The target is a Haloferacales protein containing a transcriptional coactivator p15 (PC4) C-terminal domain. Its site is an arginine-rich face of beta strands, bordered by loops.

Target sequence: MEWTRNRSEEDLVEWTRADGYVTIRRRRRADGGWVVRLDRLYQAPEGSGYRRERVDDVESAERLVEAWKDEHGAAEEQSST

The starting binder is a nanobody: QLQLQESGPGLVKPSETLSLTCTVSGGPVIARDTYWGWIRQPPGKGLEWIGHIADNGTTIYNPSLENRVTISVDTSKNQFSLKLSSVTAADTAVYYCARIAIDDDAPAPKVYRGQGTLVTVSS

A model of the two together, with the target as the first chain:
Amino acid sequence: MEWTRNRSEEDLVEWTRADGYVTIRRRRRADGGWVVRLDRLYQAPEGSGYRRERVDDVESAERLVEAWKDEHGAAEEQSST
Amino acid sequence: QLQLQESGPGLVKPSETLSLTCTVSGGPVIARDTYWGWIRQPPGKGLEWIGHIADNGTTIYNPSLENRVTISVDTSKNQFSLKLSSVTAADTAVYYCARIAIDDDAPAPKVYRGQGTLVTVSS
């Protein structure tokens, strides 16, 4: 499923999954670290929930965003395999 | 205290446009890290996301509805609205407006939802 980059600000970038149920964002913190956060909004087919990880640099944050896009890119549960 | 109130006709004829307004009080309709959305629950069924608009004006719609849906913001009235065109009986549902704010440090998004308004599509 495709992701739309719906926010691109200096300290905050956000993507929304094409069905609108999942967002992933990376945000730079005041201490120079980064937070990557996934939120399941509304009543997503795979249920509600969130993930949050703190990483030290933007490159690590970008890798995590891409990994989560791959992991959460389908409306079906990922653990069914 | 932030409050959301849906308003609009409770009865809409088939093929016409369903139009609802959400009036926001206790805070501005434009706020950082915030989405304004519409969801609905048809009788006896689960909740269905219709779409949302972000604080930067970007709209994202449910692909199953996207050709019939428009969400807009009127900052002068502190409102956001839904238009759903070409309605049928399948669009009969309780419609809710919602404000979703994400705080990176919170375990879940903060969700404010209206009480809901029933819209019936009937001749």

Numbering is sequential along each chain, with no antibody scheme. All structures and outcomes here are model predictions, untested by experiment. Each variant mutates the incumbent, the best binder so far, and is compared with it.

Is predicted binding preserved, improved or reduced by Y to I at position 35, D to N at 103 and P to Q at 107? Preserved, and the incumbent stays. In CDR1, isoleucine loses tyrosine's hydrogen bond to target E14. In CDR3, N103 keeps a backbone hydrogen bond to target R37, while Q107 trades packing against target Y50 for a similar bond.

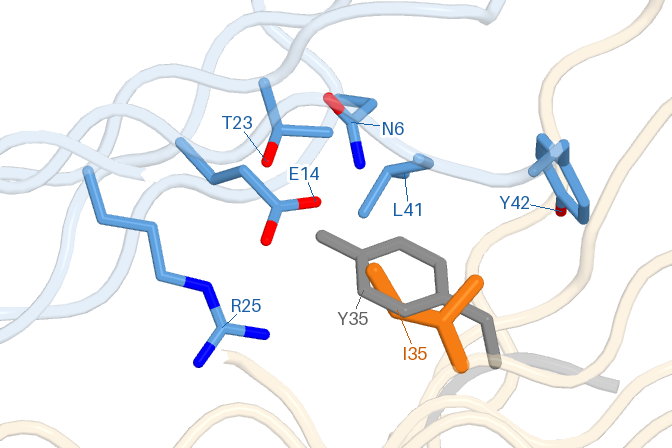
Y to I at position 35, old side chain gray and new orange, with target E14, T23 and Y42 in blue. Throughout, dashed lines are the polar contacts of just the one model drawn; the text goes by what most predictions agree on, which may be fewer bonds.

Does the variant with D to A at position 33 and N to L at 56 retain less affinity? Yes, it is predicted to retain less. D33 in CDR1 forms salt bridges with target R25 and R27, whereas N56 in CDR2 only grazes the site. The variant has no reliable pose, but losing the acid is the likelier cause.

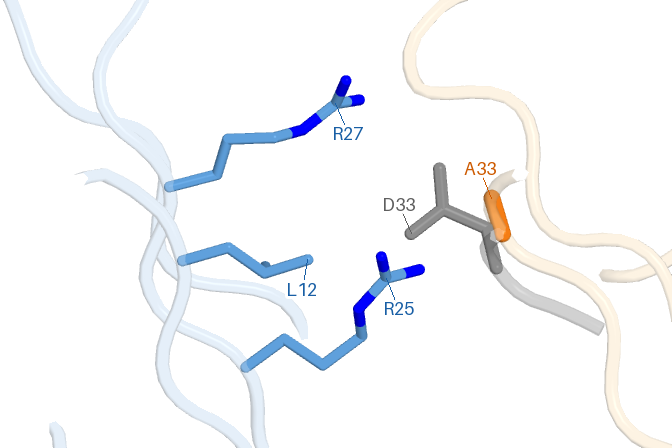
D to A at position 33, with target L12, R25 and R27.

Do Y to Q at position 35, I to T at 60 and D to E at 104 strengthen binding? No, predicted binding weakens. In the incumbent, Y35 meets target E14, I60 rests on target N6 and T16, and D104 pairs with target R27. Glutamate keeps the charge with a longer reach, but the new contacts are too uncertain to assign blame.

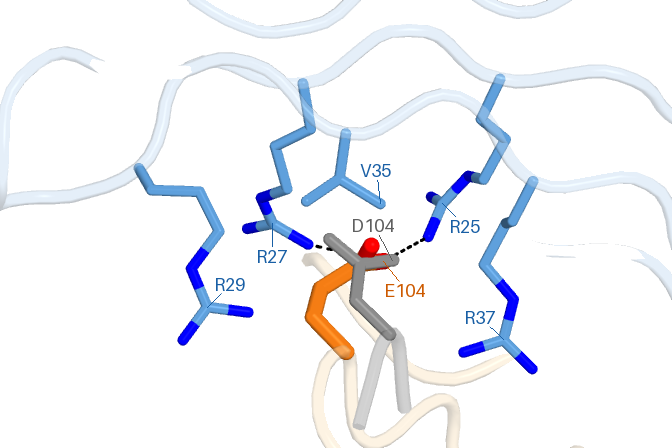
D to E at position 104, with target R25, R27 and R37.

Would D to Y at position 55, I to W at 100 and D to T at 104 make a stronger or weaker candidate? Weaker, the model suggests, with no dependable pose. The mutations remove salt bridges to target R7 and R27, and tryptophan may crowd the spot where isoleucine fits against target L41 and Y42.

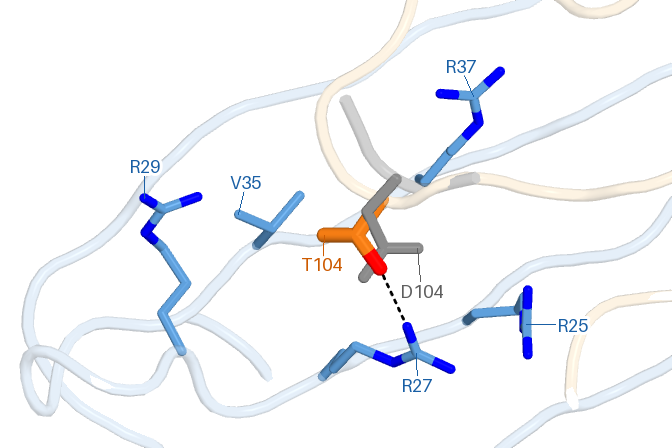
D to T at position 104, beside target R27, R29 and R37.

What happens to binding after R to K at position 32, Y to L at 35 and D to I at 104? It is predicted to fall. The original residues make polar contacts with target E9, E14 and R27, respectively. Their replacements cannot be placed confidently, though a greasy isoleucine seems a poor partner for arginines.

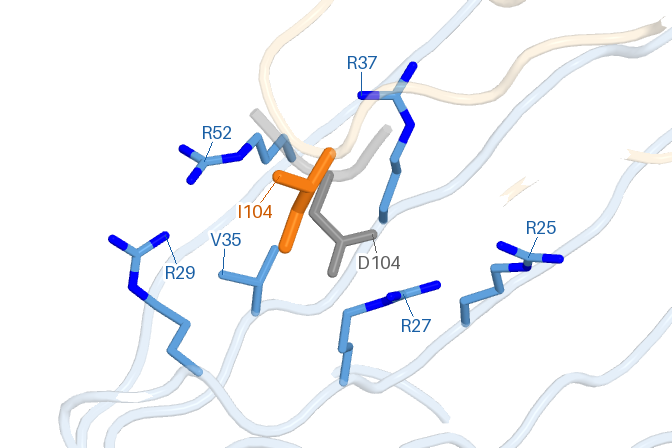
D to I at position 104, with target R27, R37 and R52.

Does affinity drop with D to N at position 104, D to S at 105 and A to K at 106? No, modelled affinity is about the same, and the incumbent stays. N104 replaces the salt bridge to target R27 with a hydrogen bond, S105 gives up bridges to target R29 and R52, and K106 keeps the backbone bond to target R37. Aspartate's shape and polarity may matter more at 104 than its charge.

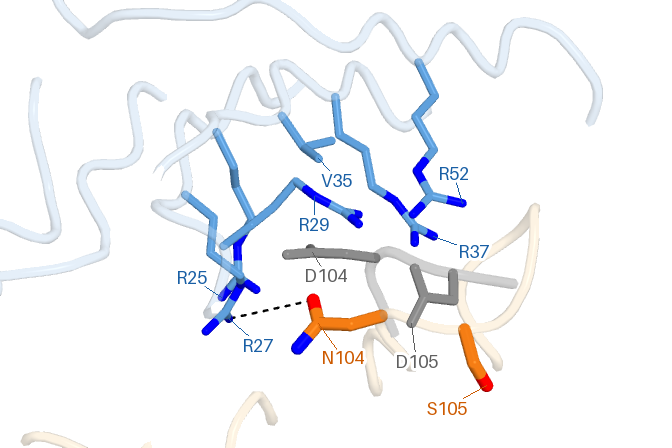
D to N at position 104 and D to S at 105, with target R27, R29 and R52.

Do H to M at position 52, N to S at 56 and D to E at 105 tighten binding? No, computed binding weakens, and the pose is uncertain. Methionine cannot reproduce the hydrogen bond from H52 in CDR2 to target Y42. Binder N56 has little contact to lose, while lengthening D105 could disturb its pairing with target R29 and R52.

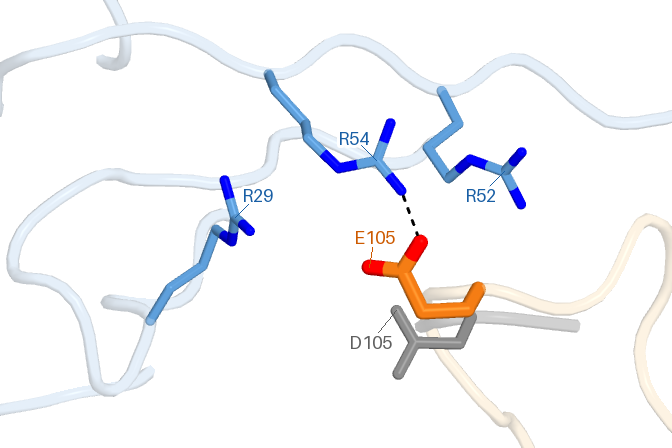
D to E at position 105, with target R29, R52 and R54.

Would A to I at position 54 and V to D at 111 give a stronger or weaker binder? Far stronger, by prediction, and this becomes the incumbent. Neither original residue touches the target steadily. Now I54 in CDR2 lies against target R7, and D111 in CDR3 hydrogen-bonds to the backbone of target Y42. Binder Y35 also gains contact with target T23, and binder W49 and H52 with target T16. Isoleucine plausibly fills a gap while aspartate satisfies a backbone amide, but their contributions cannot be separated.

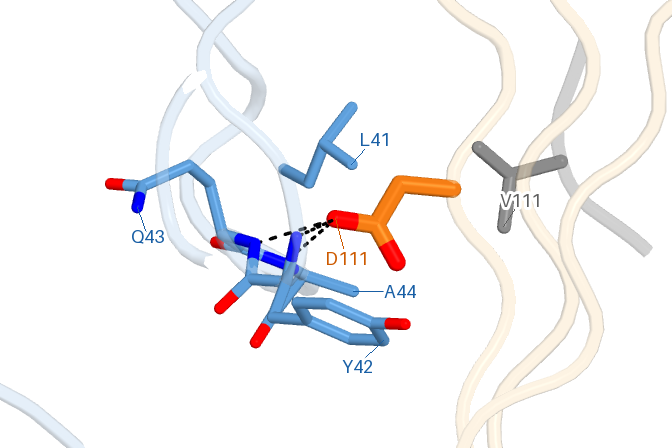
V to D at position 111, with target L41, Y42 and Q43.

Is binding preserved, improved or reduced following I to V at position 60, P to Q at 107 and A to P at 108? Reduced, in the model. V60 still covers target T4, N6 and T16. Q107 swaps packing on target Y50 for backbone bonds to target R37 and Y50, and P108 takes up that packing. Binder H52 loses target T16, and binder D104 its backbone bond to target R37. Moving the proline may strain CDR3.

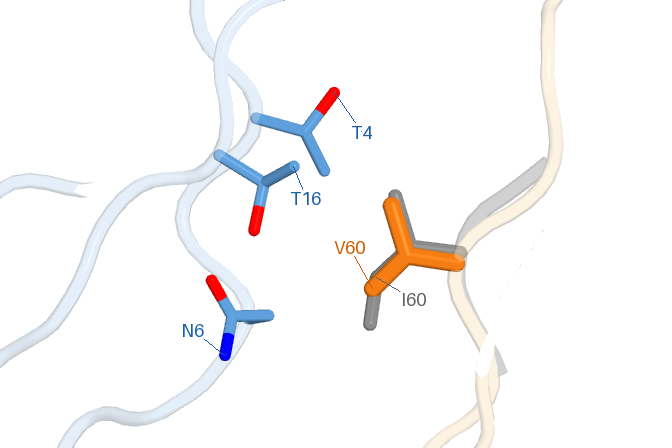
I to V at position 60, with target T4, N6 and T16.

Does the variant with I to Q at position 60, A to Q at 106 and P to W at 109 retain less affinity? Yes, far less is predicted. Q60 keeps target T16 but loses T4 and N6. Proline at 109 sits against target D39, whereas tryptophan merely brushes target Y50. Q106 preserves the backbone bond to target R37, so lost packing seems the likelier explanation.

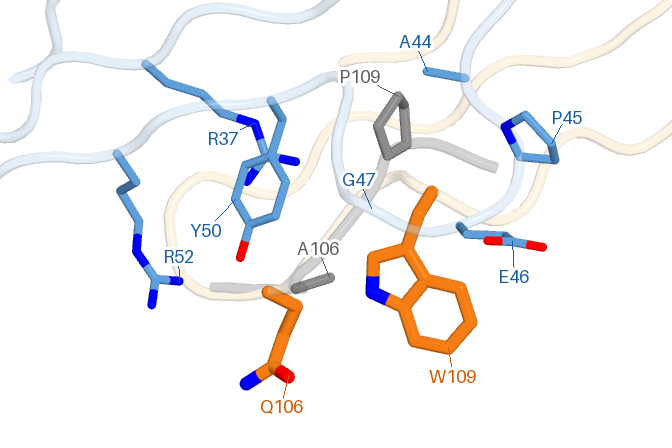
P to W at position 109 and A to Q at 106, with target R37, Y50 and R52.

Do H to V at position 52 and D to L at 104 strengthen binding? No, predicted binding gets much weaker, with no trustworthy pose. The incumbent's H52 hydrogen-bonds to target T16 and Y42, and its D104 pairs with target R25 and R27. Hydrocarbon side chains can supply neither interaction.

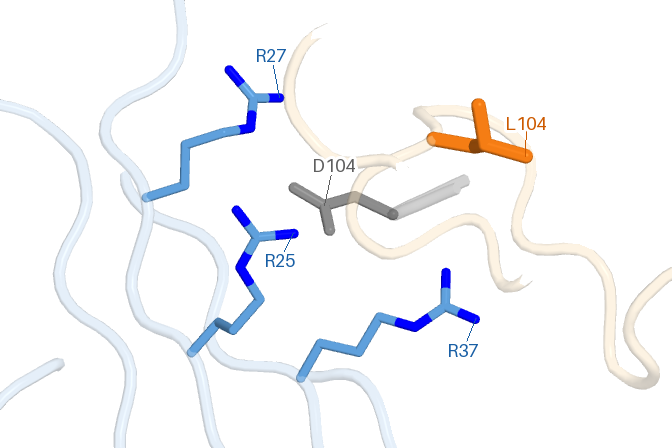
D to L at position 104, with target R25, R27 and R37.

Would H to N at position 52, I to L at 100 and D to N at 103 yield a stronger or weaker candidate? Much weaker, it is predicted, and its placement is unclear. N103 appears in an earlier neutral variant, so suspicion falls on the others. Asparagine at 52 may not reach target T16 and Y42, and leucine's different branching may fit target L41 and Y42 poorly.

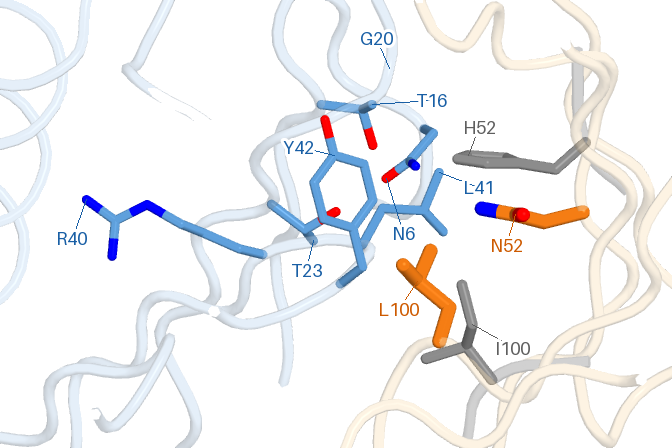
H to N at position 52 and I to L at 100, with target T16, L41 and Y42.

How does binding respond to R to S at position 32 and A to S at 106? It is predicted to decline. S32 removes a positive charge near target R27 but makes no lasting contact, and S106 keeps the backbone bond to target R37. Binder H52 loses target T16, but the contacts at the mutated positions do not explain the result.

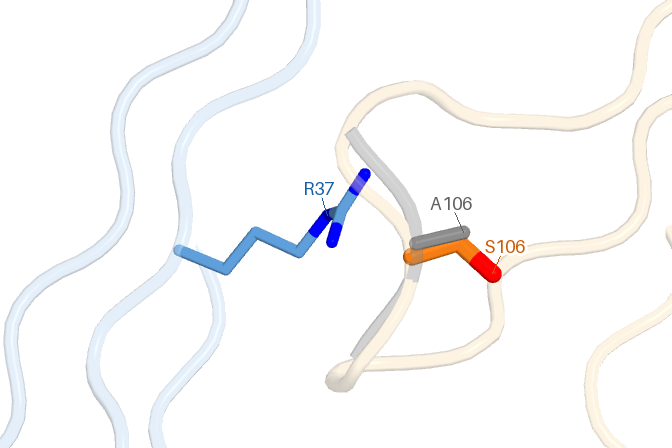
A to S at position 106, with target R37.

Is affinity lower with I to F at position 60, I to K at 100 and A to S at 106? Yes, far lower in the model. F60 loses target T16, as do binder W49 and H52. K100 bonds to the backbone of target R40 but abandons target Y42, while S106 still holds target R37. A charged lysine probably suits that hydrophobic patch poorly.

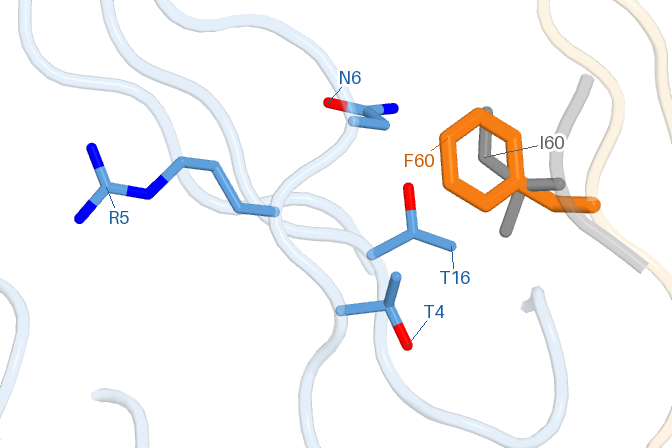
I to F at position 60, with target T4, N6 and T16.

Do W to N at position 36, I to V at 60 and P to Q at 107 strengthen binding? Yes, predicted binding strengthens, and all three carry forward. Position 36 in CDR1 has no steady target contact before or after. V60 keeps target T4, N6 and T16, Q107 leaves target Y50 for a backbone bond to target R37, and binder A106 and A108 engage that tyrosine instead.

The mutations at 60 and 107 also appear in the losing variant with proline at 108. The difference therefore lies in adding N36, keeping A108, or both. Each variant loses the contact between binder H52 and target T16, so it seems dispensable.

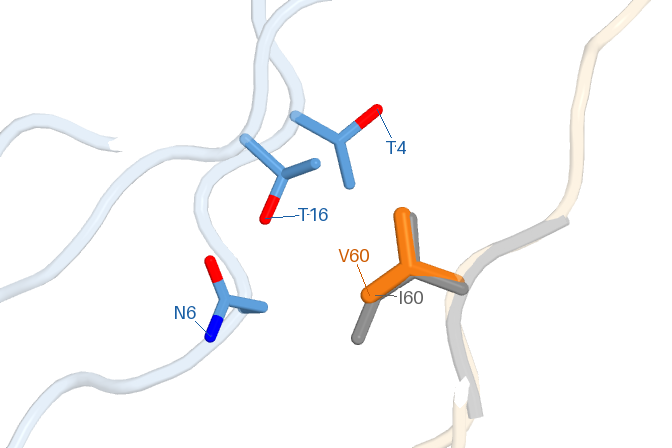
I to V at position 60, beside target T4, N6 and T16.

Would H to M at position 52, D to G at 55 and N to Y at 56 make a stronger or weaker binder? Weaker, the prediction suggests. M52 rests on target T16 but lacks the hydrogen bond to target Y42, G55 drops the salt bridge to target R7, and Y56 finds no steady partner. Binder D33 and Y35 pick up target R7, apparently without making up the loss.

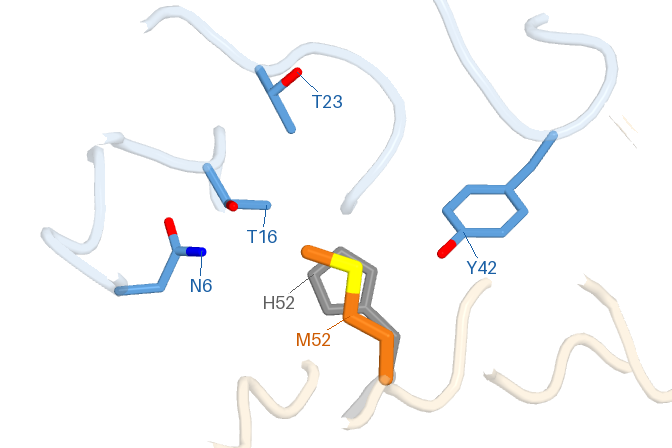
H to M at position 52, with target T16, T23 and Y42.

Is binding preserved, improved or reduced by D to Y at position 33 and D to E at 105? Reduced, as modelled. Y33 leans on target L12 in place of the salt bridges to target R25 and R27. Position 105 goes from skimming target R29 to a backbone bond with target R37. As with alanine at 33, the missing acid is a plausible cause.

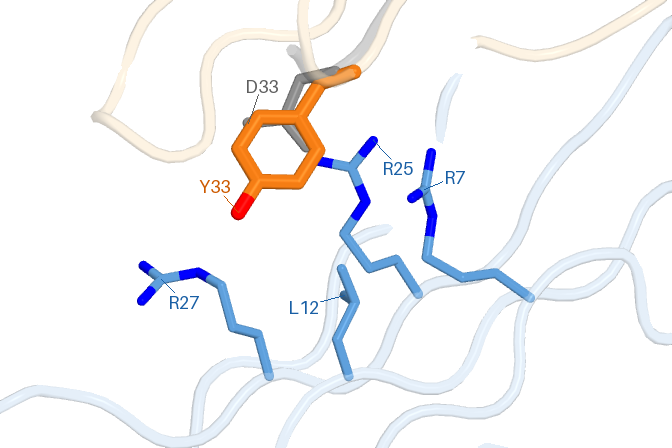
D to Y at position 33, with target L12, R25 and R27.

The best design overall, predicted to bind far better than the start, is: QLQLQESGPGLVKPSETLSLTCTVSGGPVIARDTYNGWIRQPPGKGLEWIGHIIDNGTTVYNPSLENRVTISVDTSKNQFSLKLSSVTAADTAVYYCARIAIDDDAQAPKDYRGQGTLVTVSS

It carries W to N at position 36, A to I at 54, I to V at 60, P to Q at 107 and V to D at 111.

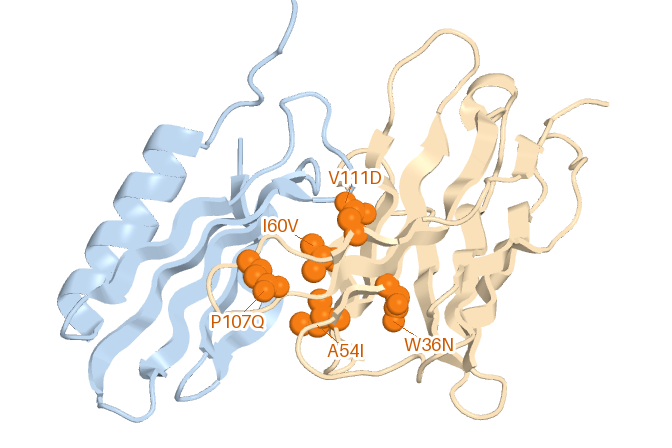
The final complex, target pale blue and binder pale orange, with side chains that differ from the start as orange spheres.

Because the mutations come in groups, the preferences at each position are inferences. Facing the target's arginines, the predictions favor aspartate at binder positions 33 and 55, and aspartate or possibly asparagine at 104. Around target L41 and Y42, they favor isoleucine at 100, histidine at 52 and a backbone-bonding aspartate at 111, supported by the binder's framework I39 and W49. Over target T4, N6, R7 and T16, they favor branched hydrophobic residues: isoleucine at 54, and valine or isoleucine at 60.

The predictions argue against hydrophobic replacements at binder positions 33, 52 and 104, polar or aromatic ones at 60, a new shape or charge at 100, and bulk at 109. They favor short polar side chains beside the arginines and compact packing on the neighboring patches.